# Mutating a nanobody against cytochrome b5 reductase

The target is the FAD-binding FR-type domain of NADH-cytochrome b5 reductase 1 from Lodderomyces elongisporus.

Target sequence: DKFQKFPLISKTQVSHNSAIYRFGLPNPTDTLNLPIGQHISIGTIIDGKEVVRSYTPISLGDQQGHFDLLIKTYENGNISRHVAEKQVGDFVEIRGPKGFFTYT

Starting nanobody, numbered sequentially along the chain: QVQLQESGGGLVQAGGSLRLSCAASGTIDYALLEGWYRQAPGKEREFVATIPSDGSTNYADSVKGRFTISRDNAKNTVYLQMNSLKPEDTAVYYCAVLIRGGYWKKYWGQGTQVTVSS

The two are predicted to dock like this:
Amino acid sequence: DKFQKFPLISKTQVSHNSAIYRFGLPNPTDTLNLPIGQHISIGTIIDGKEVVRSYTPISLGDQQGHFDLLIKTYENGNISRHVAEKQVGDFVEIRGPKGFFTYT
Amino acid sequence: QVQLQESGGGLVQAGGSLRLSCAASGTIDYALLEGWYRQAPGKEREFVATIPSDGSTNYADSVKGRFTISRDNAKNTVYLQMNSLKPEDTAVYYCAVLIRGGYWKKYWGQGTQVTVSS
Repeated sequence: DKFQKFPLISKTQVSHNSAIYRFGLPNPTDTLNLPIGQHISIGTIIDGKEVVRSYTPISLGDQQGHFDLLIKTYENGNISRHVAEKQVGDFVEIRGPKGFFTYT
Repeated sequence: QVQLQESGGGLVQAGGSLRLSCAASGTIDYALLEGWYRQAPGKEREFVATIPSDGSTNYADSVKGRFTISRDNAKNTVYLQMNSLKPEDTAVYYCAVLIRGGYWKKYWGQGTQVTVSS
């Protein structure tokens, strides 16, 4: 379950501190292999230290070509601020259970 | 390989309009994302507008309602129509494409200068 890079392809603000972040998959027919009850994790390095936070996608399990995360940004939340600072076109490091996505 | 060529920049008075073009050499039929970014002197490059393959355009808050992104597939060209220009829009504008194909490839143009005088 290594981190893989996924591009942020849209961001839809839903409240003053919450947004839906859409991440692209390499092919338009790709789906995530994420079993019910499982989550994915966003990670980064802050001050030389790995920081990780888990999220469950809000998109349907058979959604093709992208997946969506609803993220509330907390003032002192390391990952939520990290993601909120990304621009469309930037990559985010994401991991899931073994086999959740395999590049072909 | 994809090469991107921007054009349409120049000097314009505040309130004026410009239309930027980004012509791609090669086929970008599988582009996940095409867009415009800008960089003002001493600042980081910032997102301006994107048009993903699904057609749901996205704009930076600072340009919403003034800028429109569009694509002409026959010419392999992406446009940025910039209306009601402000001095704050002064920057080098870059086009970029993100290509699917089993792994990600991102291509940038060389940039075109836009200068908005007051």

Every structure and outcome here is a computed prediction, and no affinity has been measured.

## 1. Leu33 to Tyr

Does changing the binder's Leu33 to Tyr make it stickier than the starting design? No, it is predicted to be less sticky, so the leucine stays. Leu33, in CDR1, rests against the target's Ile9. The mutant cannot be placed reliably, so we can only infer that a bulky ring suits this spot less well.

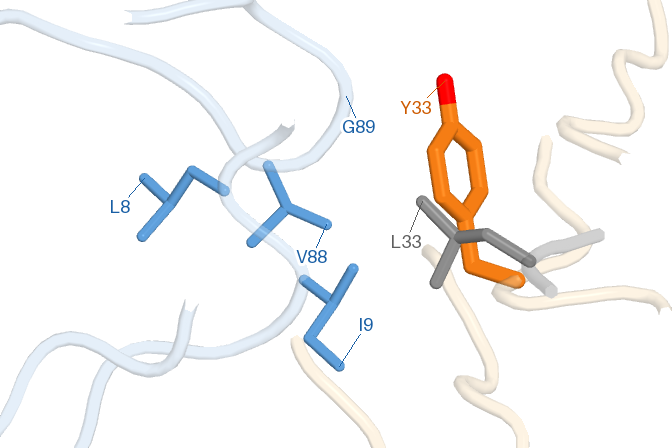
Leu33 to Tyr near target Ile9 and Val88, with the old side chain gray, the new one orange and target residues blue. The close-ups each come from a single predicted structure, whose polar contacts are dashed; the text counts only contacts that most of the models share.

## 2. Trp104 to His

Is Trp104 to His, in CDR3, an upgrade or a downgrade? A predicted downgrade. The tryptophan spreads across the target's Pro7, Gly24, Leu25, Pro26, Phe91 and Tyr103, also hydrogen bonding to that tyrosine. Histidine gives no dependable binding pose, perhaps because its smaller ring cannot cover the patch.

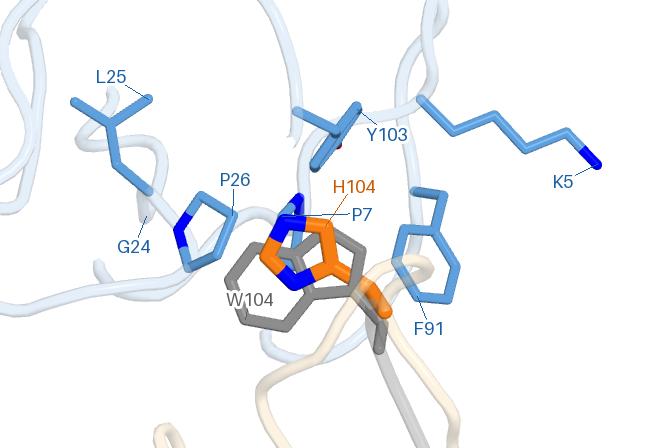
Trp104 to His beside target Pro7, Pro26, Phe91 and Tyr103.

## 3. Lys106 to Pro

Suppose we swap CDR3's Lys106 for Pro: would binding improve? No, the prediction is a large downgrade. Lysine hydrogen bonds to the backbone of target Gly89. Proline has no donor to offer and may also distort the binder's backbone, and the mutant's position on the target becomes uncertain.

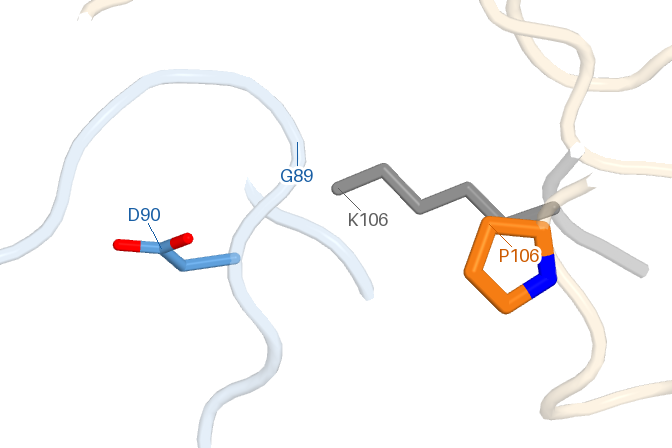
Lys106 to Pro near target Gly89 and Asp90.

## 4. Arg100 to Gln

Should Arg100 to Gln go into affinity maturation? No, it is expected to undermine binding. This CDR3 arginine lies along the target loop of Pro26, Asn27 and Pro28. No trustworthy pose emerges with glutamine, which suggests that arginine's reach or charged tip matters.

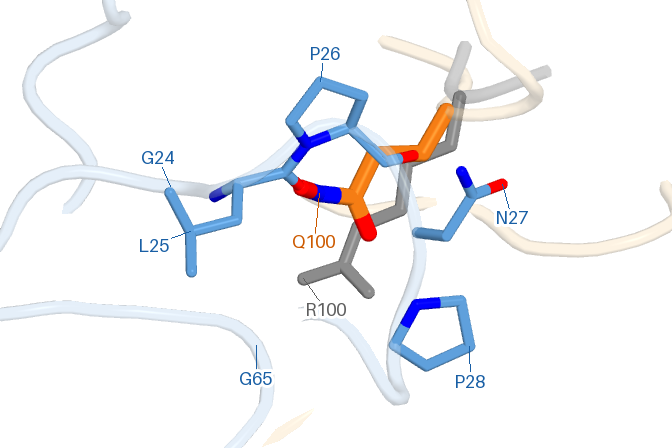
Arg100 to Gln beside target Pro26, Asn27 and Pro28.

## 5. Asn58 to Gln

What does Asn58 to Gln, in CDR2, do to predicted affinity? It raises it. Asparagine only grazes the target's Ser10, Lys11 and Val88. Glutamine settles against Ser10 and hydrogen bonds to the Lys11 backbone, its extra methylene apparently bringing the amide within reach. This mutant becomes the best design so far.

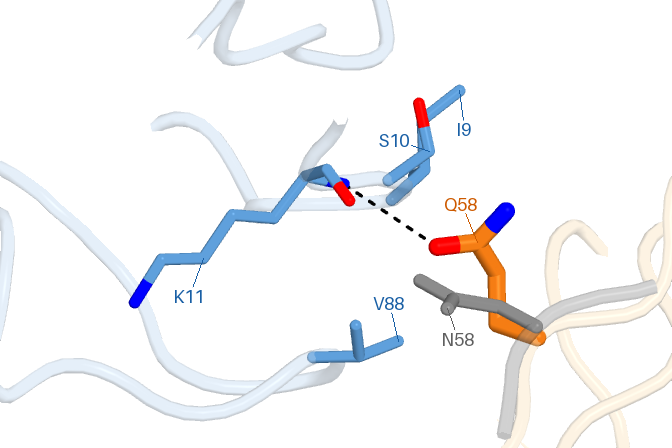
Asn58 to Gln near target Ser10, Lys11 and Val88.

## 6. Thr50 to Leu

With Gln58 in place, is Thr50 to Leu favourable or unfavourable? It is predicted to be strongly unfavourable. Both side chains touch target Val88 from CDR2. With leucine, however, the backbone of the binder's Arg45 loses its hydrogen bond to target Gln87, and the binder's Arg100 loses its bond to target Asn27 and its contact with Pro28. The extra bulk may push the nanobody out of position.

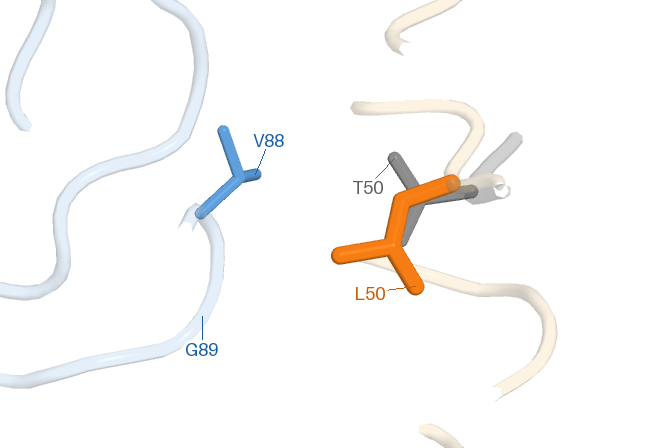
Thr50 to Leu beside target Val88 and Gly89.

## 7. Arg100 to Leu

Does Arg100 to Leu make the binder stickier? No, the model has it less sticky. In the best design so far, arginine lines target Pro26 through Pro28 and hydrogen bonds to the backbones of Leu25 and Asn27. Leucine keeps only Pro26, and small contact shifts elsewhere do not compensate. Like glutamine, it probably lacks the length and charged tip that suit this loop.

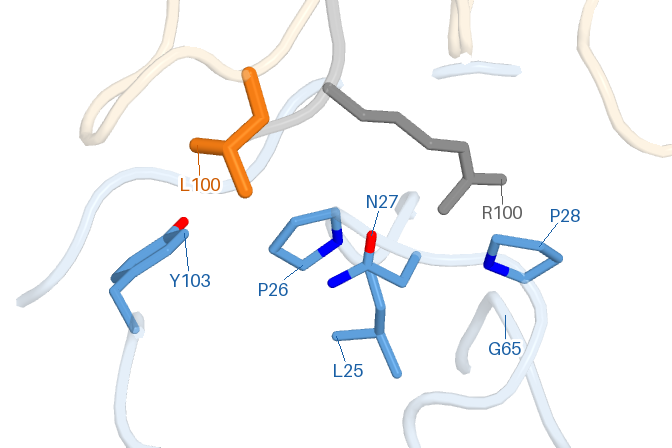
Arg100 to Leu along target Leu25 through Pro28.

## 8. Gln58 to Asp

Is Gln58 to Asp an upgrade or a downgrade? A large predicted downgrade. Aspartate gives up glutamine's packing on target Ser10 and its bond to the Lys11 backbone, and the binder's Arg100 loosens from target Asn27 and Pro28. Aspartate is short, like asparagine, and cannot donate a hydrogen bond either, which may explain the size of the loss.

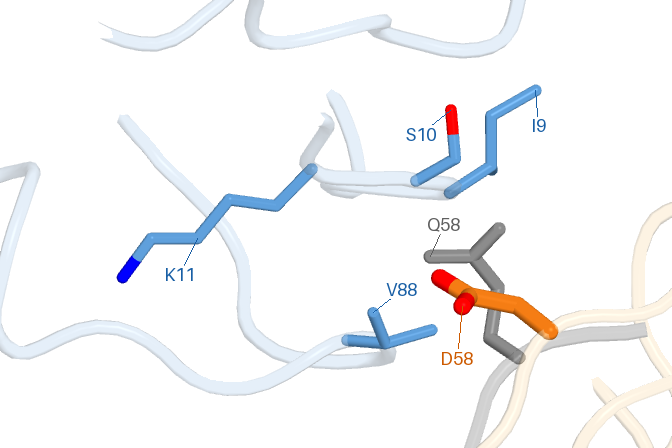
Gln58 to Asp near target Ser10, Lys11 and Val88.

## 9. Leu33 to Lys

Suppose we put Lys in place of Leu33: is that an upgrade? No, predicted binding falls sharply. Leucine now touches both Ile9 and Val88 of the target, while the lysine mutant finds no convincing pose. Together with the tyrosine result, this suggests that the site prefers a moderately sized, nonpolar side chain.

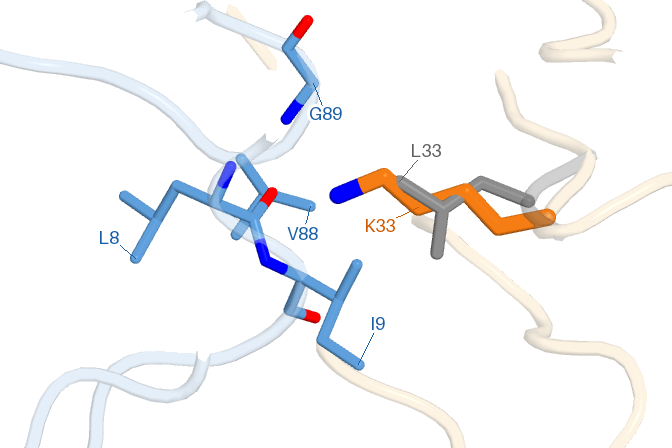
Leu33 to Lys, laid onto the earlier design's pose, near target Ile9 and Val88.

## 10. Leu98 to His

Does Leu98 to His, in CDR3, belong in affinity maturation? No, it is predicted to undermine binding badly. Leucine sits against target Pro7. Histidine instead meets Gly89 and Phe91 and hydrogen bonds to the Gly89 backbone, while the binder's Arg100 loses its bond to target Asn27. The new polar contact seems a poor trade for the hydrophobic one.

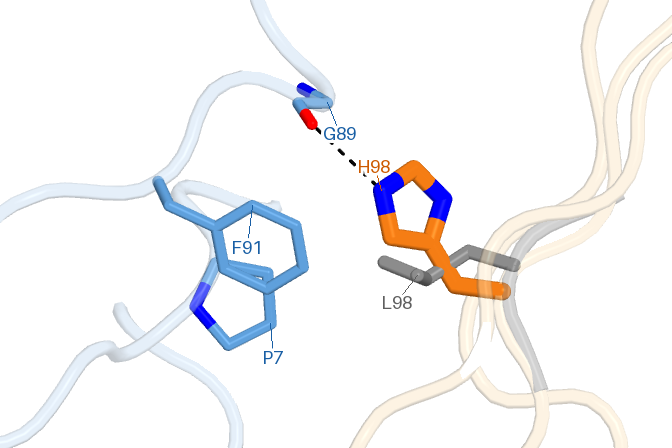
Leu98 to His among target Pro7, Gly89 and Phe91.

## 11. Tyr30 to Pro

What happens to affinity when CDR1's Tyr30 becomes Pro? In the prediction, it rises. Neither residue makes lasting contact with the target, so the contacts do not explain the gain, though proline might stiffen the loop in a useful shape. Pro30 joins Gln58 in the best design so far.

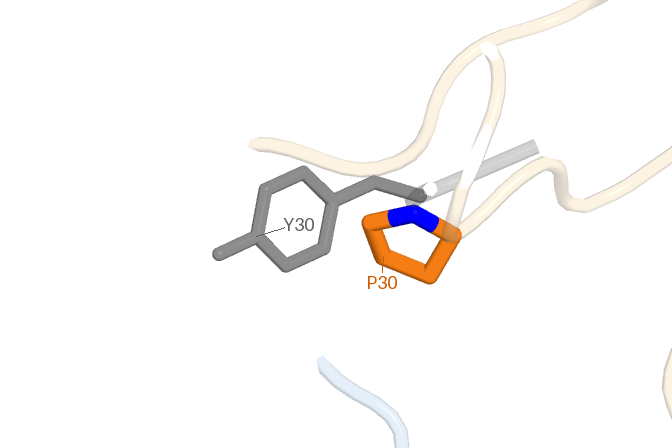
Tyr30 to Pro, with no target residue close enough to draw.

## 12. Asp29 to Leu

Is Asp29 to Leu, next door in CDR1, favourable or unfavourable? Unfavourable, as modelled. Neither side chain holds a contact with the target, and the binder's Trp104 even gains a hydrogen bond to target Tyr103. The contacts leave this loss unexplained.

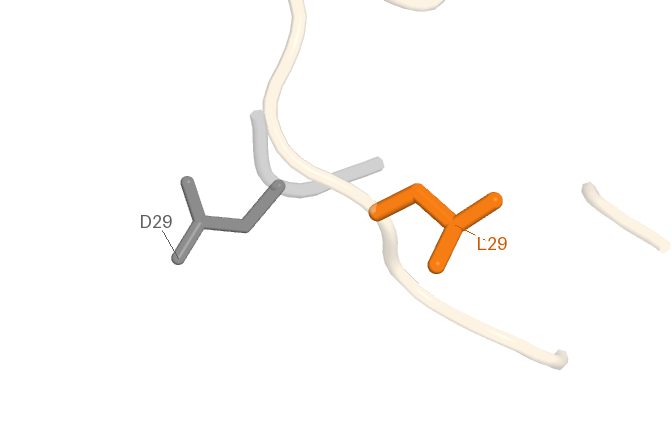
Asp29 to Leu, with no target residue near enough to show.

## 13. Leu32 to Gly

Does Leu32 to Gly, also in CDR1, make the binder stickier? No, it is expected to be less sticky. Leucine covers target Pro7 and Ile9, and glycine has no side chain to replace it. The binder's Arg100 and Trp104 also lose hydrogen bonds to the backbones of target Leu25 and Lys5, respectively, so Leu32 may help seat CDR3.

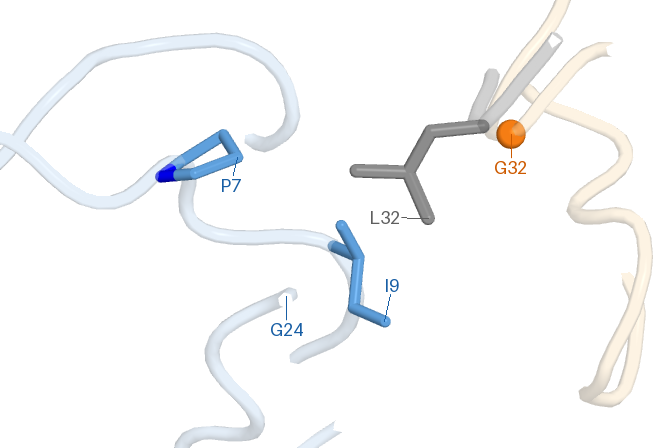
Leu32 to Gly near target Pro7, Ile9 and Gly24.

## 14. Gln58 to Asn

Is returning Gln58 to Asn an upgrade or a downgrade? A predicted downgrade. Asparagine still rests on target Ser10 but lacks the hydrogen bond to the Lys11 backbone. Since both residues carry an amide, the comparison again points to glutamine's length.

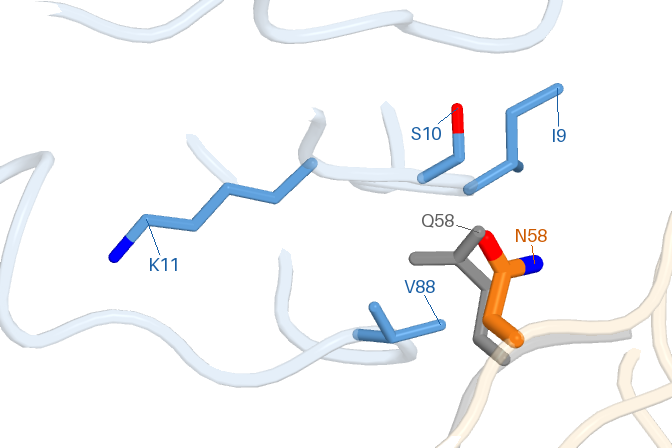
Gln58 to Asn beside target Ser10 and Lys11.

## 15. Trp104 to Leu

Suppose Leu replaces Trp104: would that help? No, it is a large computed downgrade. Leucine keeps target Pro7, Pro26 and Phe91 but loses Gly24, Leu25 and the hydrogen bond to the Lys5 backbone. The binder's Leu32, Arg100 and Gly101 shed contacts too. With histidine also falling short, the site appears to need tryptophan's broad ring.

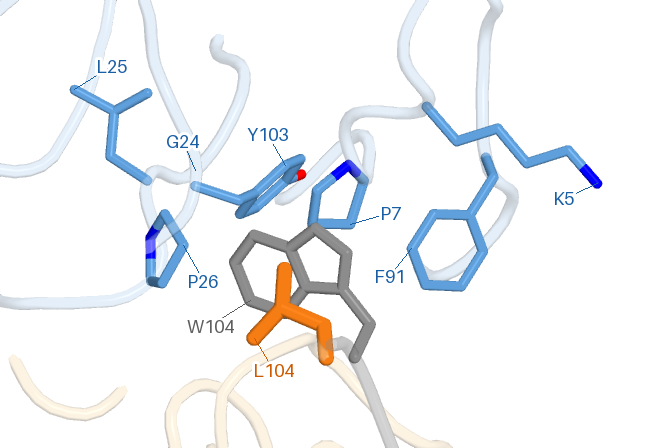
Trp104 to Leu near target Lys5, Pro7, Pro26 and Phe91.

## 16. Asp54 to His

Should Asp54 to His, in CDR2, advance to affinity maturation? No, it is predicted to weaken binding. Aspartate formed a salt bridge with target Arg22 at the start, but now only brushes Ile9, Arg22, Gly65 and His66. Histidine merely skims Pro28. The binder's Arg100 and Gly101 lose hydrogen bonds to target Leu25 and Pro26, although its Trp104 gains one to Tyr103. A negative charge near the target's arginine may help even without a steady bridge.

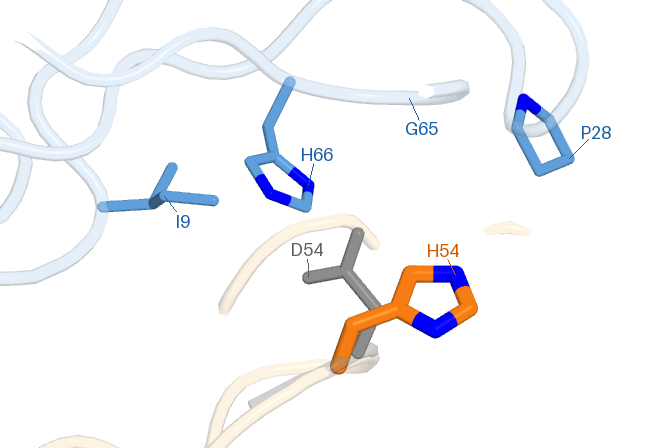
Asp54 to His near target Pro28, Gly65 and His66.

## 17. Leu98 to Glu

What does Leu98 to Glu do to predicted affinity? It lowers it greatly. Leucine here lies against target Pro7 and Phe91, and with glutamate no reliable complex emerges. Burying a charge is costly, and the poor showing of both glutamate and histidine suggests that this spot wants a nonpolar partner.

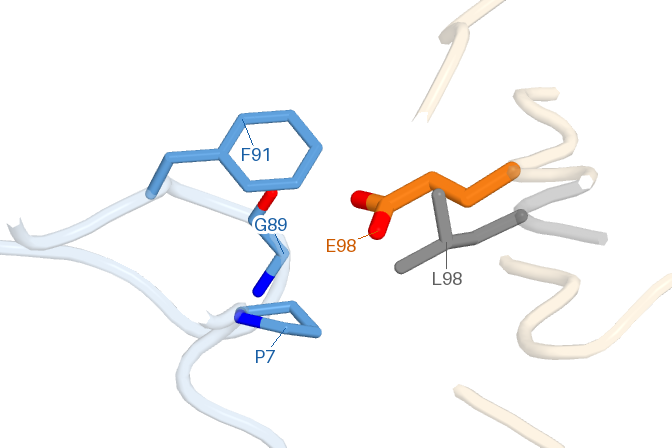
Leu98 to Glu among target Pro7, Gly89 and Phe91.

## 18. Gly101 to Asn

Is Gly101 to Asn, in CDR3, favourable or unfavourable? It is predicted to be favourable. Glycine makes a backbone-to-backbone hydrogen bond with target Pro26, whereas asparagine only grazes Pro26 and Asn27. The binder's Gly102 takes over that bond and adds another to Asn27, so the gain probably comes from a rearranged loop. The binder's Gln58 also reaches target Val88, while its Leu32 leaves Pro7. Asn101 is carried forward.

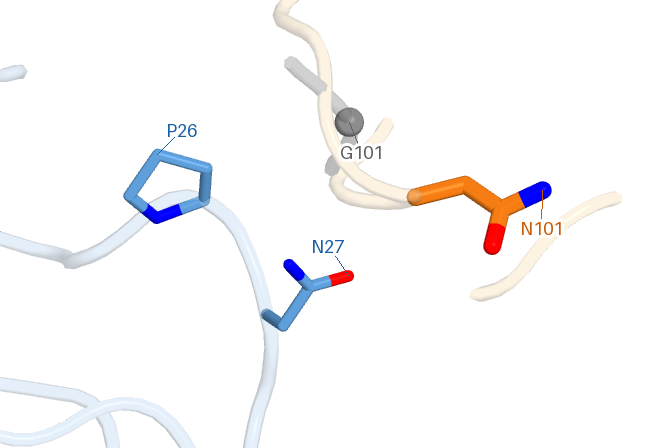
Gly101 to Asn beside target Pro26 and Asn27.

## 19. Pro52 to Glu

Does Pro52 to Glu, in CDR2, make the binder stickier? No, it is predicted to be far less sticky. Proline only skims target Ile9, and glutamate skims Ile9 and Ser10. Yet the binder's Leu33 and Gln58 both leave target Val88, and its Gly102 loses the bond to Pro26. Proline may hold CDR2 in a shape that the wider interface depends on.

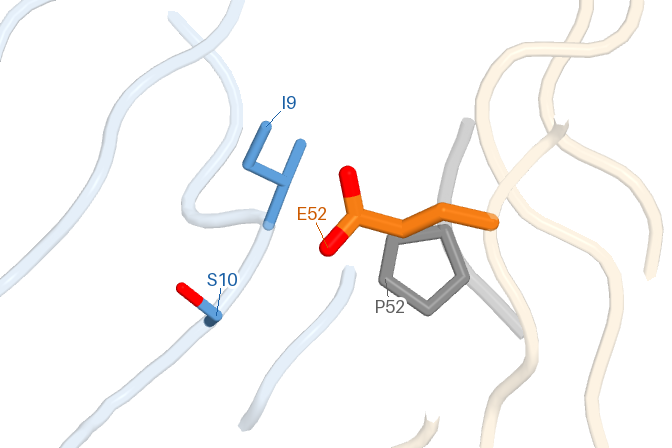
Pro52 to Glu near target Ile9 and Ser10.

## What does this target want?

The best design overall carries Tyr30 to Pro, Asn58 to Gln and Gly101 to Asn. Its predicted binding is far better than the starting design's, with moderate confidence in the modelled interface.

Final nanobody: QVQLQESGGGLVQAGGSLRLSCAASGTIDPALLEGWYRQAPGKEREFVATIPSDGSTQYADSVKGRFTISRDNAKNTVYLQMNSLKPEDTAVYYCAVLIRNGYWKKYWGQGTQVTVSS

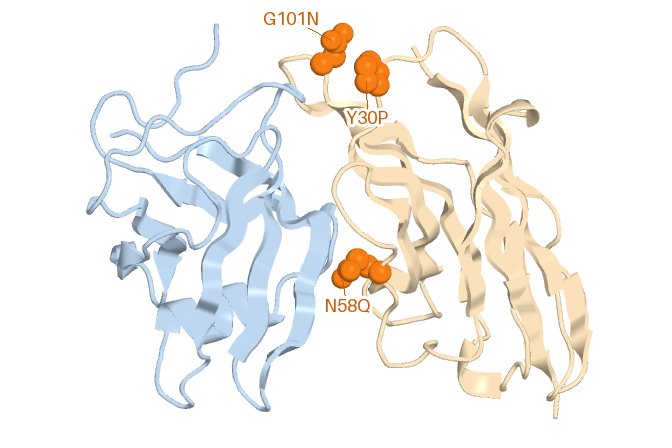
The final complex, with the target pale blue, the binder pale orange and side chains that differ from the start as orange spheres.

The predictions favor hydrophobic cover for the target's Pro7, Ile9, Val88 and Phe91, supplied by binder leucines at 32, 33 and 98, a broad tryptophan at 104 and a compact threonine at 50. Around that cover, they favor hydrogen bonds to the target's backbone: binder Gln58 to Lys11, Arg100 to Leu25 and Gly65, Gly102 to Pro26, and Lys106 to Gly89. The binder's framework residues Tyr37, Arg45 and Phe47 hold target Gln87 and Val88, though they were never varied.

The predictions also prefer binder Asp54 near target Arg22 and His66, along with Asp29, Pro30, Pro52 and Asn101, which may act through loop shape. They argue against polar or charged replacements for Leu33 and Leu98, extra bulk at 50, proline at 106, and smaller side chains at 32, 58, 100 or 104.